# Fitting a nanobody to a phage tail assembly protein

How can a binder cover greasy side chains when charged ones lie right beside them? Burying hydrocarbon is favorable, but taking water from a charge is costly unless a polar partner replaces it. A mostly helical site on a phage tail assembly protein from Desulfovibrio poses this problem.

Target sequence: MATPTFKPLDVEPDSSRSAVVILNYPVQLADRQLAEVTMRRPNMGDLLDHEPKAPDDVASELELIGILCGLKPSEMRLLDATDYARLQDQYVRFRAVPKP

Starting nanobody: QVQLQESGGGLVQSGGSLRLSCAASRNILSMLFLGWYRQAPGNQRELVASIKGETPDYYVDSVKGRFTISRDIAENTVYLQMNSLNPEDTAVYYCKGMLFEGDEIVDYWGKGTQVTVSS

Here is the predicted structure of the unmutated complex.
Amino acid sequence: MATPTFKPLDVEPDSSRSAVVILNYPVQLADRQLAEVTMRRPNMGDLLDHEPKAPDDVASELELIGILCGLKPSEMRLLDATDYARLQDQYVRFRAVPKP
Amino acid sequence: QVQLQESGGGLVQSGGSLRLSCAASRNILSMLFLGWYRQAPGNQRELVASIKGETPDYYVDSVKGRFTISRDIAENTVYLQMNSLNPEDTAVYYCKGMLFEGDEIVDYWGKGTQVTVSS
Repeated sequence: MATPTFKPLDVEPDSSRSAVVILNYPVQLADRQLAEVTMRRPNMGDLLDHEPKAPDDVASELELIGILCGLKPSEMRLLDATDYARLQDQYVRFRAVPKP
Repeated sequence: QVQLQESGGGLVQSGGSLRLSCAASRNILSMLFLGWYRQAPGNQRELVASIKGETPDYYVDSVKGRFTISRDIAENTVYLQMNSLNPEDTAVYYCKGMLFEGDEIVDYWGKGTQVTVSS
């Protein structure tokens, strides 16, 4: 299980365990219209099972971000590319160690 | 479908700087991944730096603090600013983009630009 990790170097305690990303381009899903996405912080199970092996392992990244957002792969594929980029940014922020 | 064209390579003395550019024929905002790779003779191609969204997300350890990846949406271009160059940085540098083409994630590579750092 020794793989490259995106773990933050210093994890600040925070009451927030999720973030909401408002989509610029809402998506019609099979069962609902999606206008915002809630992403949860990854836990160790998420990372052990799905962490990308390299920065260009976009397929694994897409799968992991989908899991954190509660979206199926088929639903993730419907997102506007710029909204996906905003989800990527949020994932990076969950991994970052905030410093005042 | 997508053309990536690198420029800005050349010969530079140790300690010098270069800025590489990668002009894309498709909107870089639609890319799932943008990155710079390099390959020295006899070595495997290695990822040097990548950017996702607005944020650089990776630098190989040997270039941290010296290289900066960035993008300019208006110019539809990705940059690699290379400072404090040393002979170990000598390589062909390639730009890579990844995006959806229909149902598949597709890789696009530039043709490369030579960077040579003399002692």

All structures and binding outcomes here come from computer prediction, and none is measured. Residues are numbered sequentially along each chain, without an antibody numbering scheme.

The nanobody starts with all three binding loops, CDR1 to CDR3, engaged. Its Leu32, Phe33, Met98 and Ile105 gather around target Val58, while its Lys52, Lys96 and Asp103 form salt bridges with target Glu61, Asp56 and Arg77, respectively. Each variant is built from, and compared with, the best design so far, called the incumbent.

## 1. Met98Asp and Phe100Glu

Problem: What happens when Met98Asp and Phe100Glu put two acids into CDR3?

Solution: The variant scores far below the starting design. Originally, Met98 rests against target Asp56 and Val58, and Phe100 against target Arg77. The variant cannot be placed reliably, so its contacts are unknown. Lost packing and repulsion from target Asp56 are plausible causes.

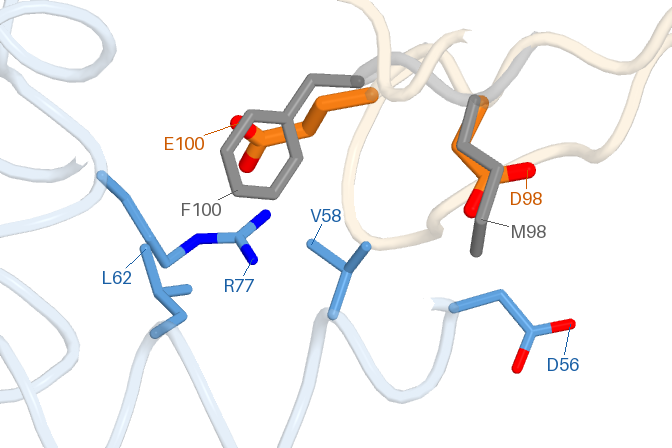
Met98Asp and Phe100Glu are overlaid on the earlier pose, with old side chains gray, new ones orange, and target Asp56, Val58, Leu62 and Arg77 blue. Throughout, dashed lines are the polar contacts of just the one model drawn; the discussion ignores those that don't recur across predictions.

## 2. Ser30Arg and Ser50Arg

Problem: How do two long, positive side chains fare, Ser30Arg in CDR1 and Ser50Arg in CDR2?

Solution: Together they are predicted to impair binding severely. Ser30 only grazes target Ala81, as Ser50 does target Pro55, and with the arginines no dependable pose emerges. A light contact may not mean there is room to grow.

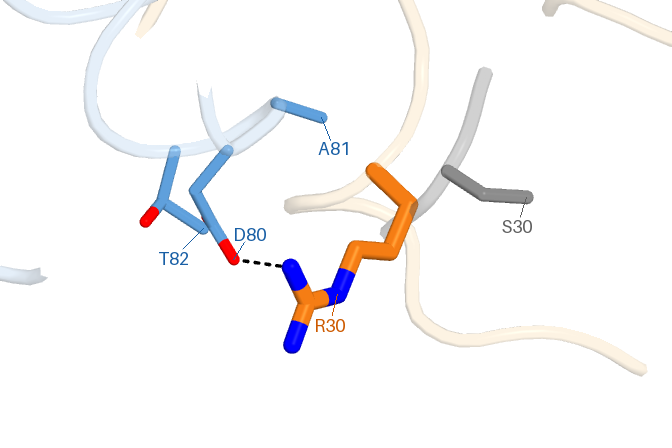
Ser30Arg is shown near target Asp80, Ala81 and Thr82.

## 3. Thr55Ile

Problem: What follows when Thr55Ile trades a CDR2 hydroxyl for more hydrocarbon?

Solution: This variant scores far above the start and becomes the incumbent. Thr55 makes a hydrogen bond to target Asp89. Ile55 bonds to that residue through its backbone and also nestles against target Val11, Asp89, Val92 and Arg93. Covering the two valines while keeping a polar link probably explains the gain.

Elsewhere, binder Asp57 comes close to the like charge of target Glu61, and binder Asp103 keeps only its salt bridge to target Arg77.

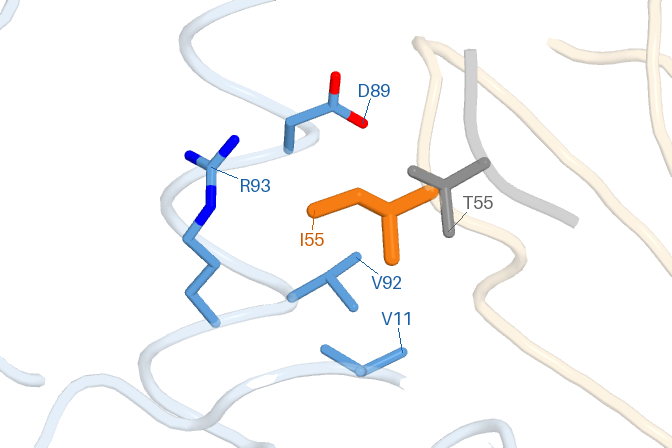
Thr55Ile is shown among target Val11, Asp89, Val92 and Arg93.

## 4. Glu54Asn

Problem: Does it matter if Glu54Asn replaces a CDR2 acid with a shorter, neutral amide?

Solution: Predicted binding suffers greatly. Asn54 retains the backbone hydrogen bond of Glu54 to target Asp89 and adds another bond, but binder Ile55 loses its own backbone bond to that residue. The neighbor's bond may matter more than the new one, even though binder Asp57 also leaves the vicinity of target Glu61.

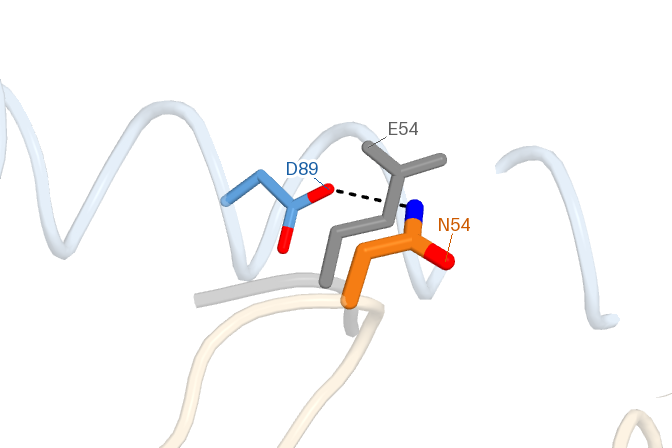
Glu54Asn is shown beside target Asp89.

## 5. Ser50Ala and Asp57Pro

Problem: What comes of making CDR2 less polar with Ser50Ala and Asp57Pro?

Solution: The pair scores far below the incumbent. Ala50 gives up a faint contact with target Pro55, and Pro57 removes the charge near target Glu61 and brushes target Phe6. Binder Pro56 gains packing on target Val11, but CDR1 loses contacts with target Thr82, Gln88 and Pro55. Proline's rigid backbone may alter how the loops sit.

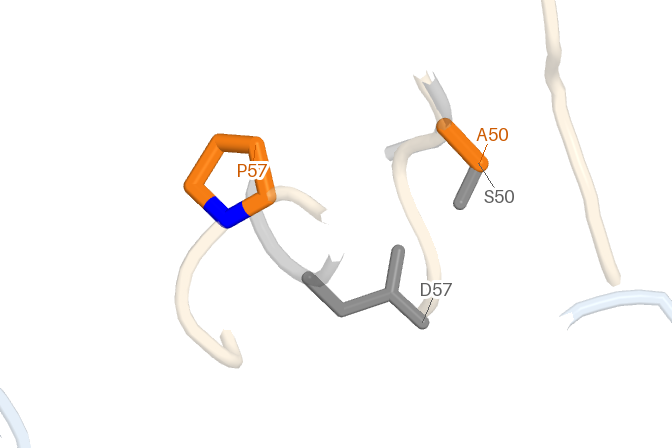
Asp57Pro and Ser50Ala are shown with the old binder overlaid on the new pose, with no target residue close enough to draw.

## 6. Leu29Ser, Leu32Phe and Asp57Ser

Problem: How do Leu29Ser and Leu32Phe in CDR1 combine with Asp57Ser in CDR2?

Solution: They are predicted to impair binding sharply. Ser29 keeps little of leucine's packing on target Thr82, and Ser57 skims target Val92. Phe32 adds target Ala81 to its predecessor's contacts, yet binder Phe33 and Phe100 come away from target Val58 and Leu62, respectively. The larger ring may displace its neighbors.

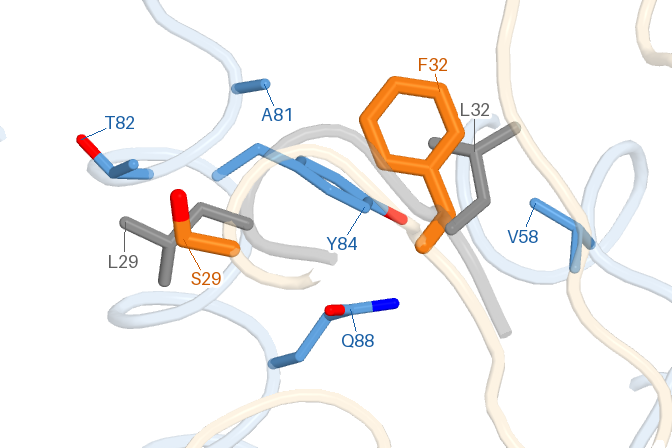
Leu32Phe and Leu29Ser are shown with target Val58, Ala81, Thr82, Tyr84 and Gln88.

## 7. Leu29Gln and Ser50Met

Problem: What about two flexible side chains, Leu29Gln in CDR1 and Ser50Met in CDR2?

Solution: The variant scores far below the incumbent. Leu29 lies against target Thr82 and Ser50 near target Pro55, but their replacements cannot be located with confidence. Binder position 50 may favor serine, although it has not been changed alone.

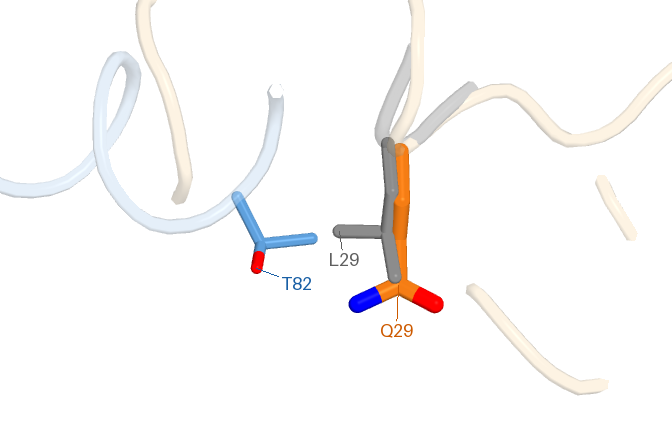
Leu29Gln is shown beside target Thr82.

## 8. Phe100Met and Glu104Asp

Problem: How does CDR3 respond to Phe100Met and Glu104Asp, which preserve its charge?

Solution: The variant scores about level with the incumbent and is not kept. Phe100, which by now leans on target Leu62, gives way to a methionine that hardly reaches it. Neither acid at binder position 104 holds a lasting contact. The aromatic ring appears dispensable.

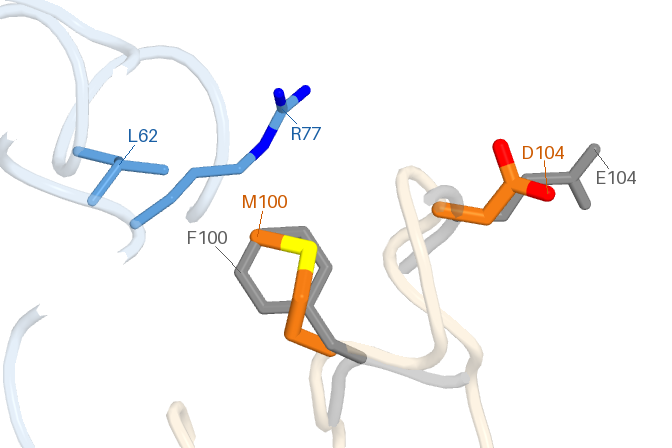
Phe100Met and Glu104Asp are shown with target Leu62 and Arg77.

## 9. Leu29Ser and Met98Gln

Problem: What if two nonpolar residues turn polar, through Leu29Ser in CDR1 and Met98Gln in CDR3?

Solution: The pair is predicted to improve binding, and both changes carry forward. Ser29 trades packing on target Thr82 for glancing contacts with it and target Ala81. Gln98 keeps methionine's packing on target Asp56 and Val58 and adds a hydrogen bond to the backbone of that aspartate. A neutral amide of similar reach plausibly suits this spot, though neither change is tested alone.

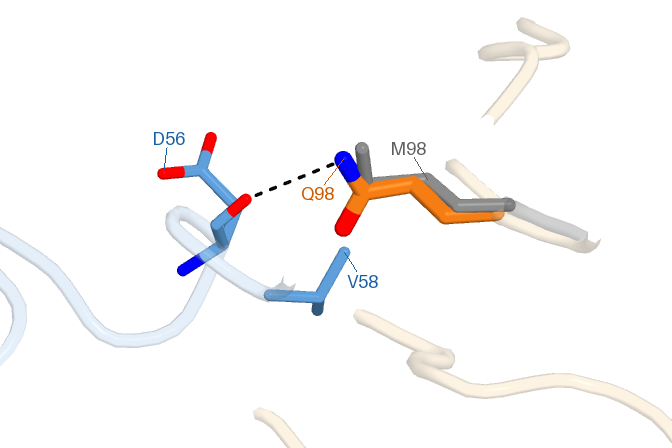
Met98Gln is shown with target Asp56 and Val58.

## 10. Ser30Asp, Pro56Gly and Phe100Met

Problem: What results from Ser30Asp, Pro56Gly and Phe100Met, one change in each loop?

Solution: This variant scores above the incumbent and replaces it. The new residues make only light contacts: Asp30 with target Ala81, Gly56 with target Asp89 and Val92, and Met100 with target Leu62 and Arg77. Of the three they replace, only Phe100 packs closely.

The pose shifts, however, and binder Gly53 and Gly102 gain backbone hydrogen bonds to target Gln88 and Arg77, respectively. Binder Asp57 leaves target Glu61, while binder Lys52 and Gln98 shed some packing. Glycine's flexibility may let CDR2 settle, but the credit belongs to the set.

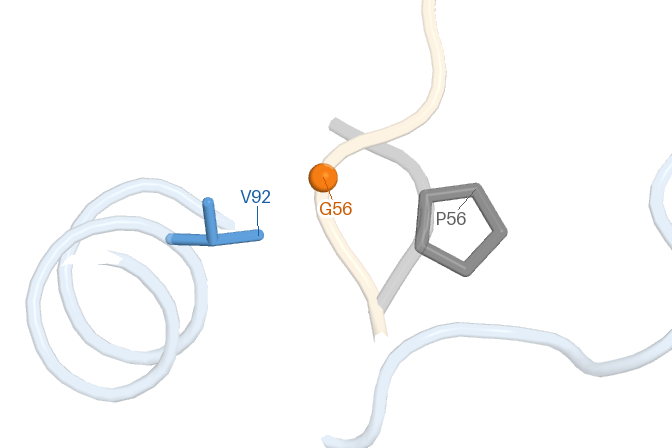
Pro56Gly is shown near target Val92.

## 11. Lys52Arg and Gly53Lys

Problem: How does CDR2 take the added bulk and positive charge of Lys52Arg and Gly53Lys?

Solution: A large loss of binding is predicted. In the incumbent, Lys52 pairs with target Glu61 and bonds to the backbone of target Pro55, while the Gly53 backbone bonds to target Gln88. The variant has no trustworthy pose. Larger side chains may not fit this close approach, despite the acids nearby.

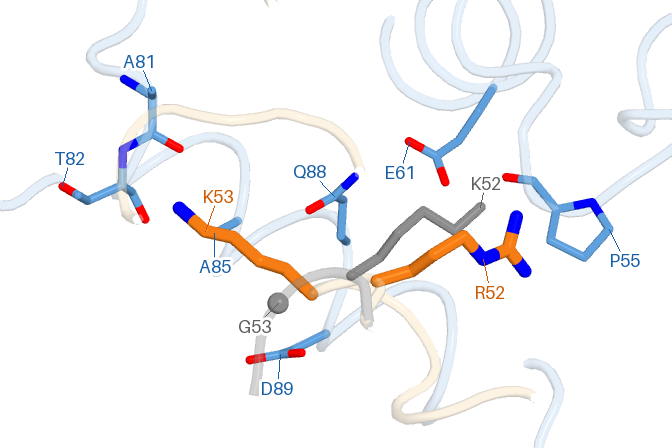
Lys52Arg and Gly53Lys are overlaid on the earlier pose near target Pro55, Glu61, Ala85, Gln88 and Asp89.

## 12. Ile55Tyr and Gln98Asn

Problem: What happens when Ile55Tyr enlarges a CDR2 side chain and Gln98Asn shortens one in CDR3?

Solution: The result scores far below the incumbent. Tyr55 keeps isoleucine's contacts and adds target Leu9, but binder Gly53 loses its bond to target Gln88. Asn98 loses both the bond and the packing at target Asp56 and merely brushes target Val58. The amide may be too short, the ring too large, or both.

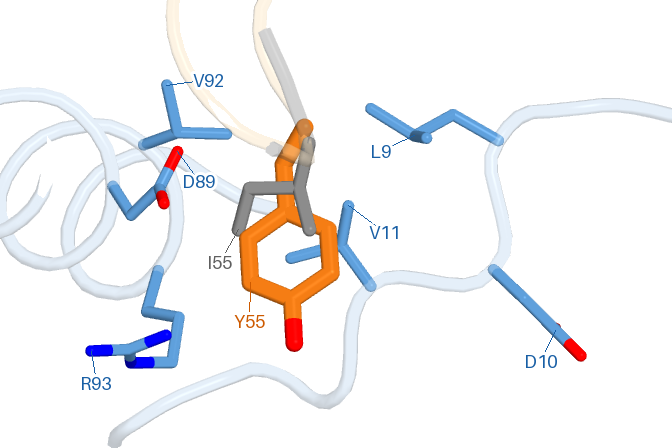
Ile55Tyr is shown among target Leu9, Val11, Asp89, Val92 and Arg93.

## 13. Tyr58Phe and Asp103Glu

Problem: Do the conservative changes Tyr58Phe in CDR2 and Asp103Glu in CDR3 make a difference?

Solution: Predicted binding is essentially unchanged, and the incumbent stays. Phe58 covers target Pro55 as tyrosine does, suggesting that the hydroxyl adds little. Glu103 lies against target Arg77 without the former salt bridge, and binder Gln98 regains packing on target Val58.

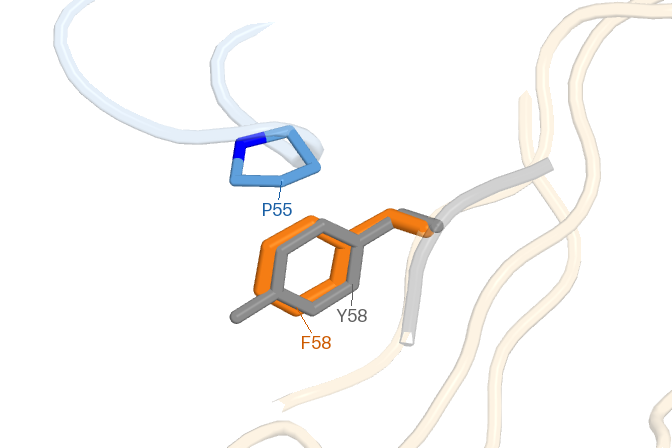
Tyr58Phe is shown beside target Pro55.

## 14. Asp103Ser

Problem: What if Asp103Ser removes that CDR3 charge altogether?

Solution: The variant scores on a par with the incumbent and is not adopted. Ser103 replaces the salt bridge to target Arg77 with simple packing. The bridge seems to offer little net benefit, perhaps because water competes for both charges.

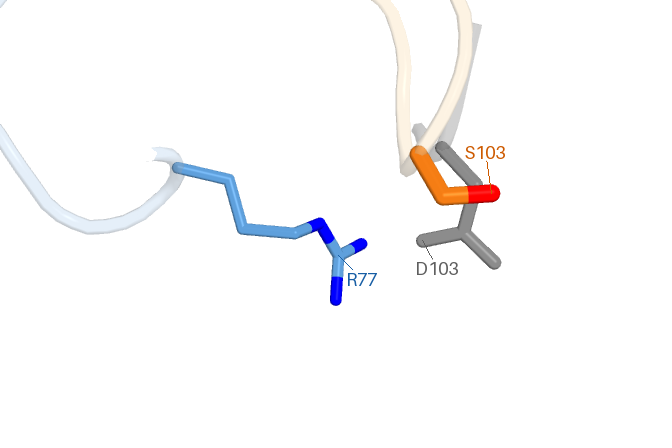
Asp103Ser is shown beside target Arg77.

## 15. Ser50His, Ile55Met and Tyr58Lys

Problem: How does CDR2 fare with Ser50His, Ile55Met and Tyr58Lys together?

Solution: The set scores below the incumbent. In a shifted pose, His50 meets target Pro55 more fully than serine does, while Lys58 abandons it. Met55 keeps the backbone bond but no longer covers target Val11 and Val92, and binder Phe33 loses target Val58. These losses seem to outweigh new packing by binder Leu47 and Asp61 on target Phe6 and Lys7.

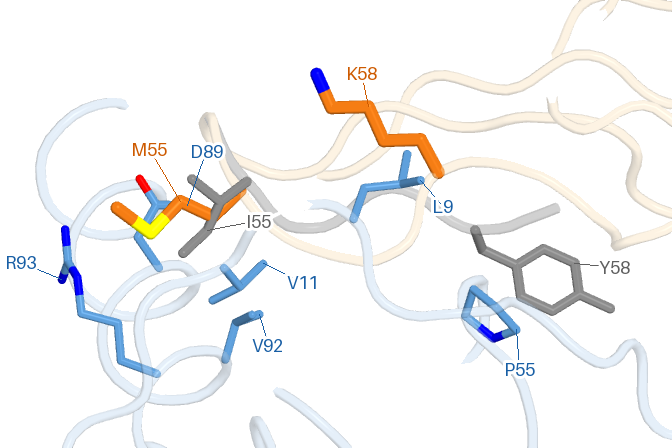
Ile55Met and Tyr58Lys are shown with target Leu9, Val11, Pro55, Asp89, Val92 and Arg93.

## 16. Tyr59Asp

Problem: What does Tyr59Asp do by swapping a CDR2 ring for an acid?

Solution: It is predicted to impair binding. Tyr59 only skims target Phe6, whereas Asp59 forms a salt bridge with target Lys7. The pose moves, bringing binder Asp57 onto target Leu9 and taking binder Phe33 off target Val58. The new charge pair may come at the expense of more useful packing.

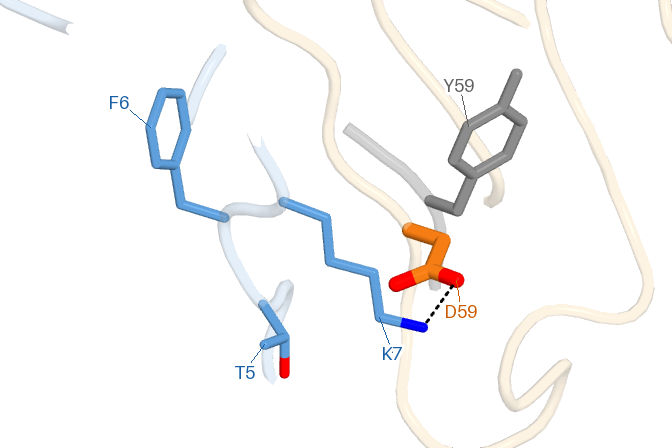
Tyr59Asp is shown with target Thr5, Phe6 and Lys7.

## 17. Leu32Thr, Lys52Leu and Ile55Asn

Problem: What follows when polarity is rearranged by Leu32Thr in CDR1 and by Lys52Leu and Ile55Asn in CDR2?

Solution: The variant scores far below the incumbent, and its placement is uncertain. Leucine cannot reproduce the salt bridge from binder Lys52 to target Glu61. Thr32 offers less hydrocarbon for target Val58 and Tyr84, as does Asn55 for target Val11 and Val92. Any of these could contribute.

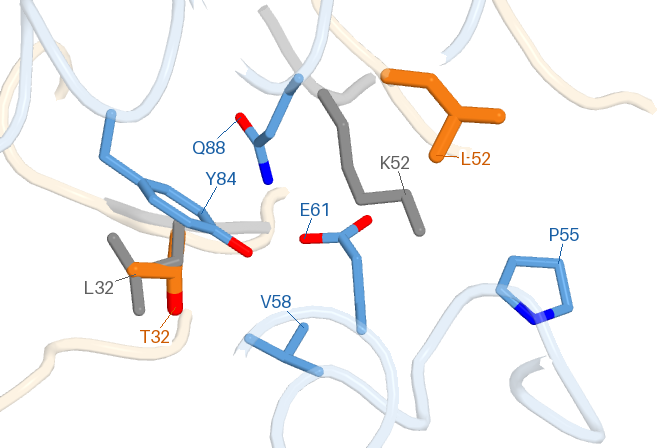
Leu32Thr and Lys52Leu are overlaid on the earlier pose with target Pro55, Val58, Glu61, Tyr84 and Gln88.

## 18. Glu54Asn and Gly102Arg

Problem: How does Glu54Asn behave in the present CDR2, alongside Gly102Arg in CDR3?

Solution: The pair is predicted to impair binding greatly. Asn54 again adds a bond to target Asp89 while binder Ile55 loses its own. Arg102 forfeits glycine's backbone bond to target Arg77 and finds no stable partner, possibly through charge repulsion. The shifted pose gives binder Lys52 and Gln98 extra packing, apparently too little to compensate.

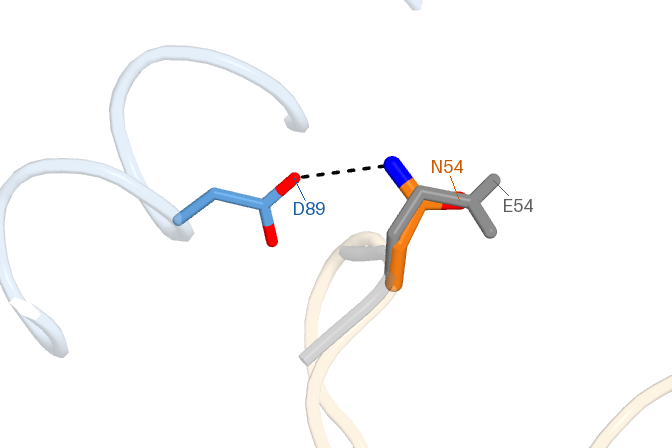
Glu54Asn is shown with target Asp89.

## What this target asks of a binder

The best design is variant 10, which scores far above the start and has a confidently predicted interface. It carries Leu29Ser, Ser30Asp, Thr55Ile, Pro56Gly, Met98Gln and Phe100Met.

Final sequence: QVQLQESGGGLVQSGGSLRLSCAASRNISDMLFLGWYRQAPGNQRELVASIKGEIGDYYVDSVKGRFTISRDIAENTVYLQMNSLNPEDTAVYYCKGQLMEGDEIVDYWGKGTQVTVSS

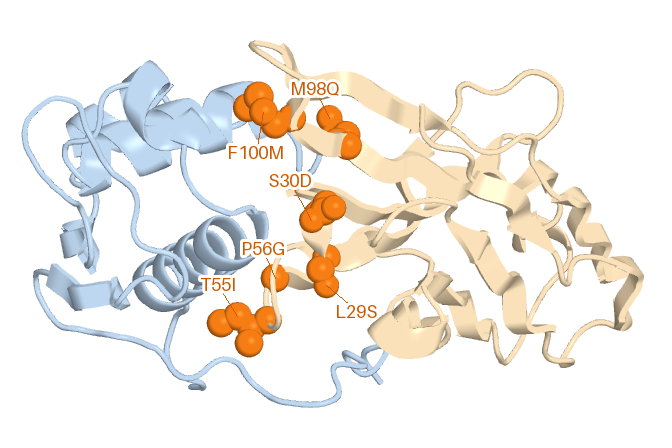
The final complex is shown with the target pale blue, the binder pale orange and side chains that differ from the start as orange spheres.

The predictions most clearly favor a branched hydrophobe, isoleucine, at binder position 55, against target Val11 and Val92. They also favor keeping nonpolar cover on target Val58, from binder Leu32, Phe33 and Ile105, and on target Pro55, from binder Phe33, Leu47 and an aromatic ring at position 58.

Around this packing, the favored design pairs binder Lys52 with target Glu61, and surrounds target Asp56 with binder Tyr37, Lys96 and the long, neutral Gln98. Binder residues 53 to 55 make backbone bonds to target Gln88 and Asp89, and the predictions favor retaining Glu54 in this stretch. Binder Ser50 and the glycines at 53, 56 and 102 also look worth keeping, though that evidence comes from combined changes.

Binder positions 100, 103 and 104 appear to tolerate modest substitutions. The predictions argue against crowding the small loop residues, placing an acid next to target Asp56, or gaining a side-chain contact at the cost of an existing backbone bond or the packing on target Val58.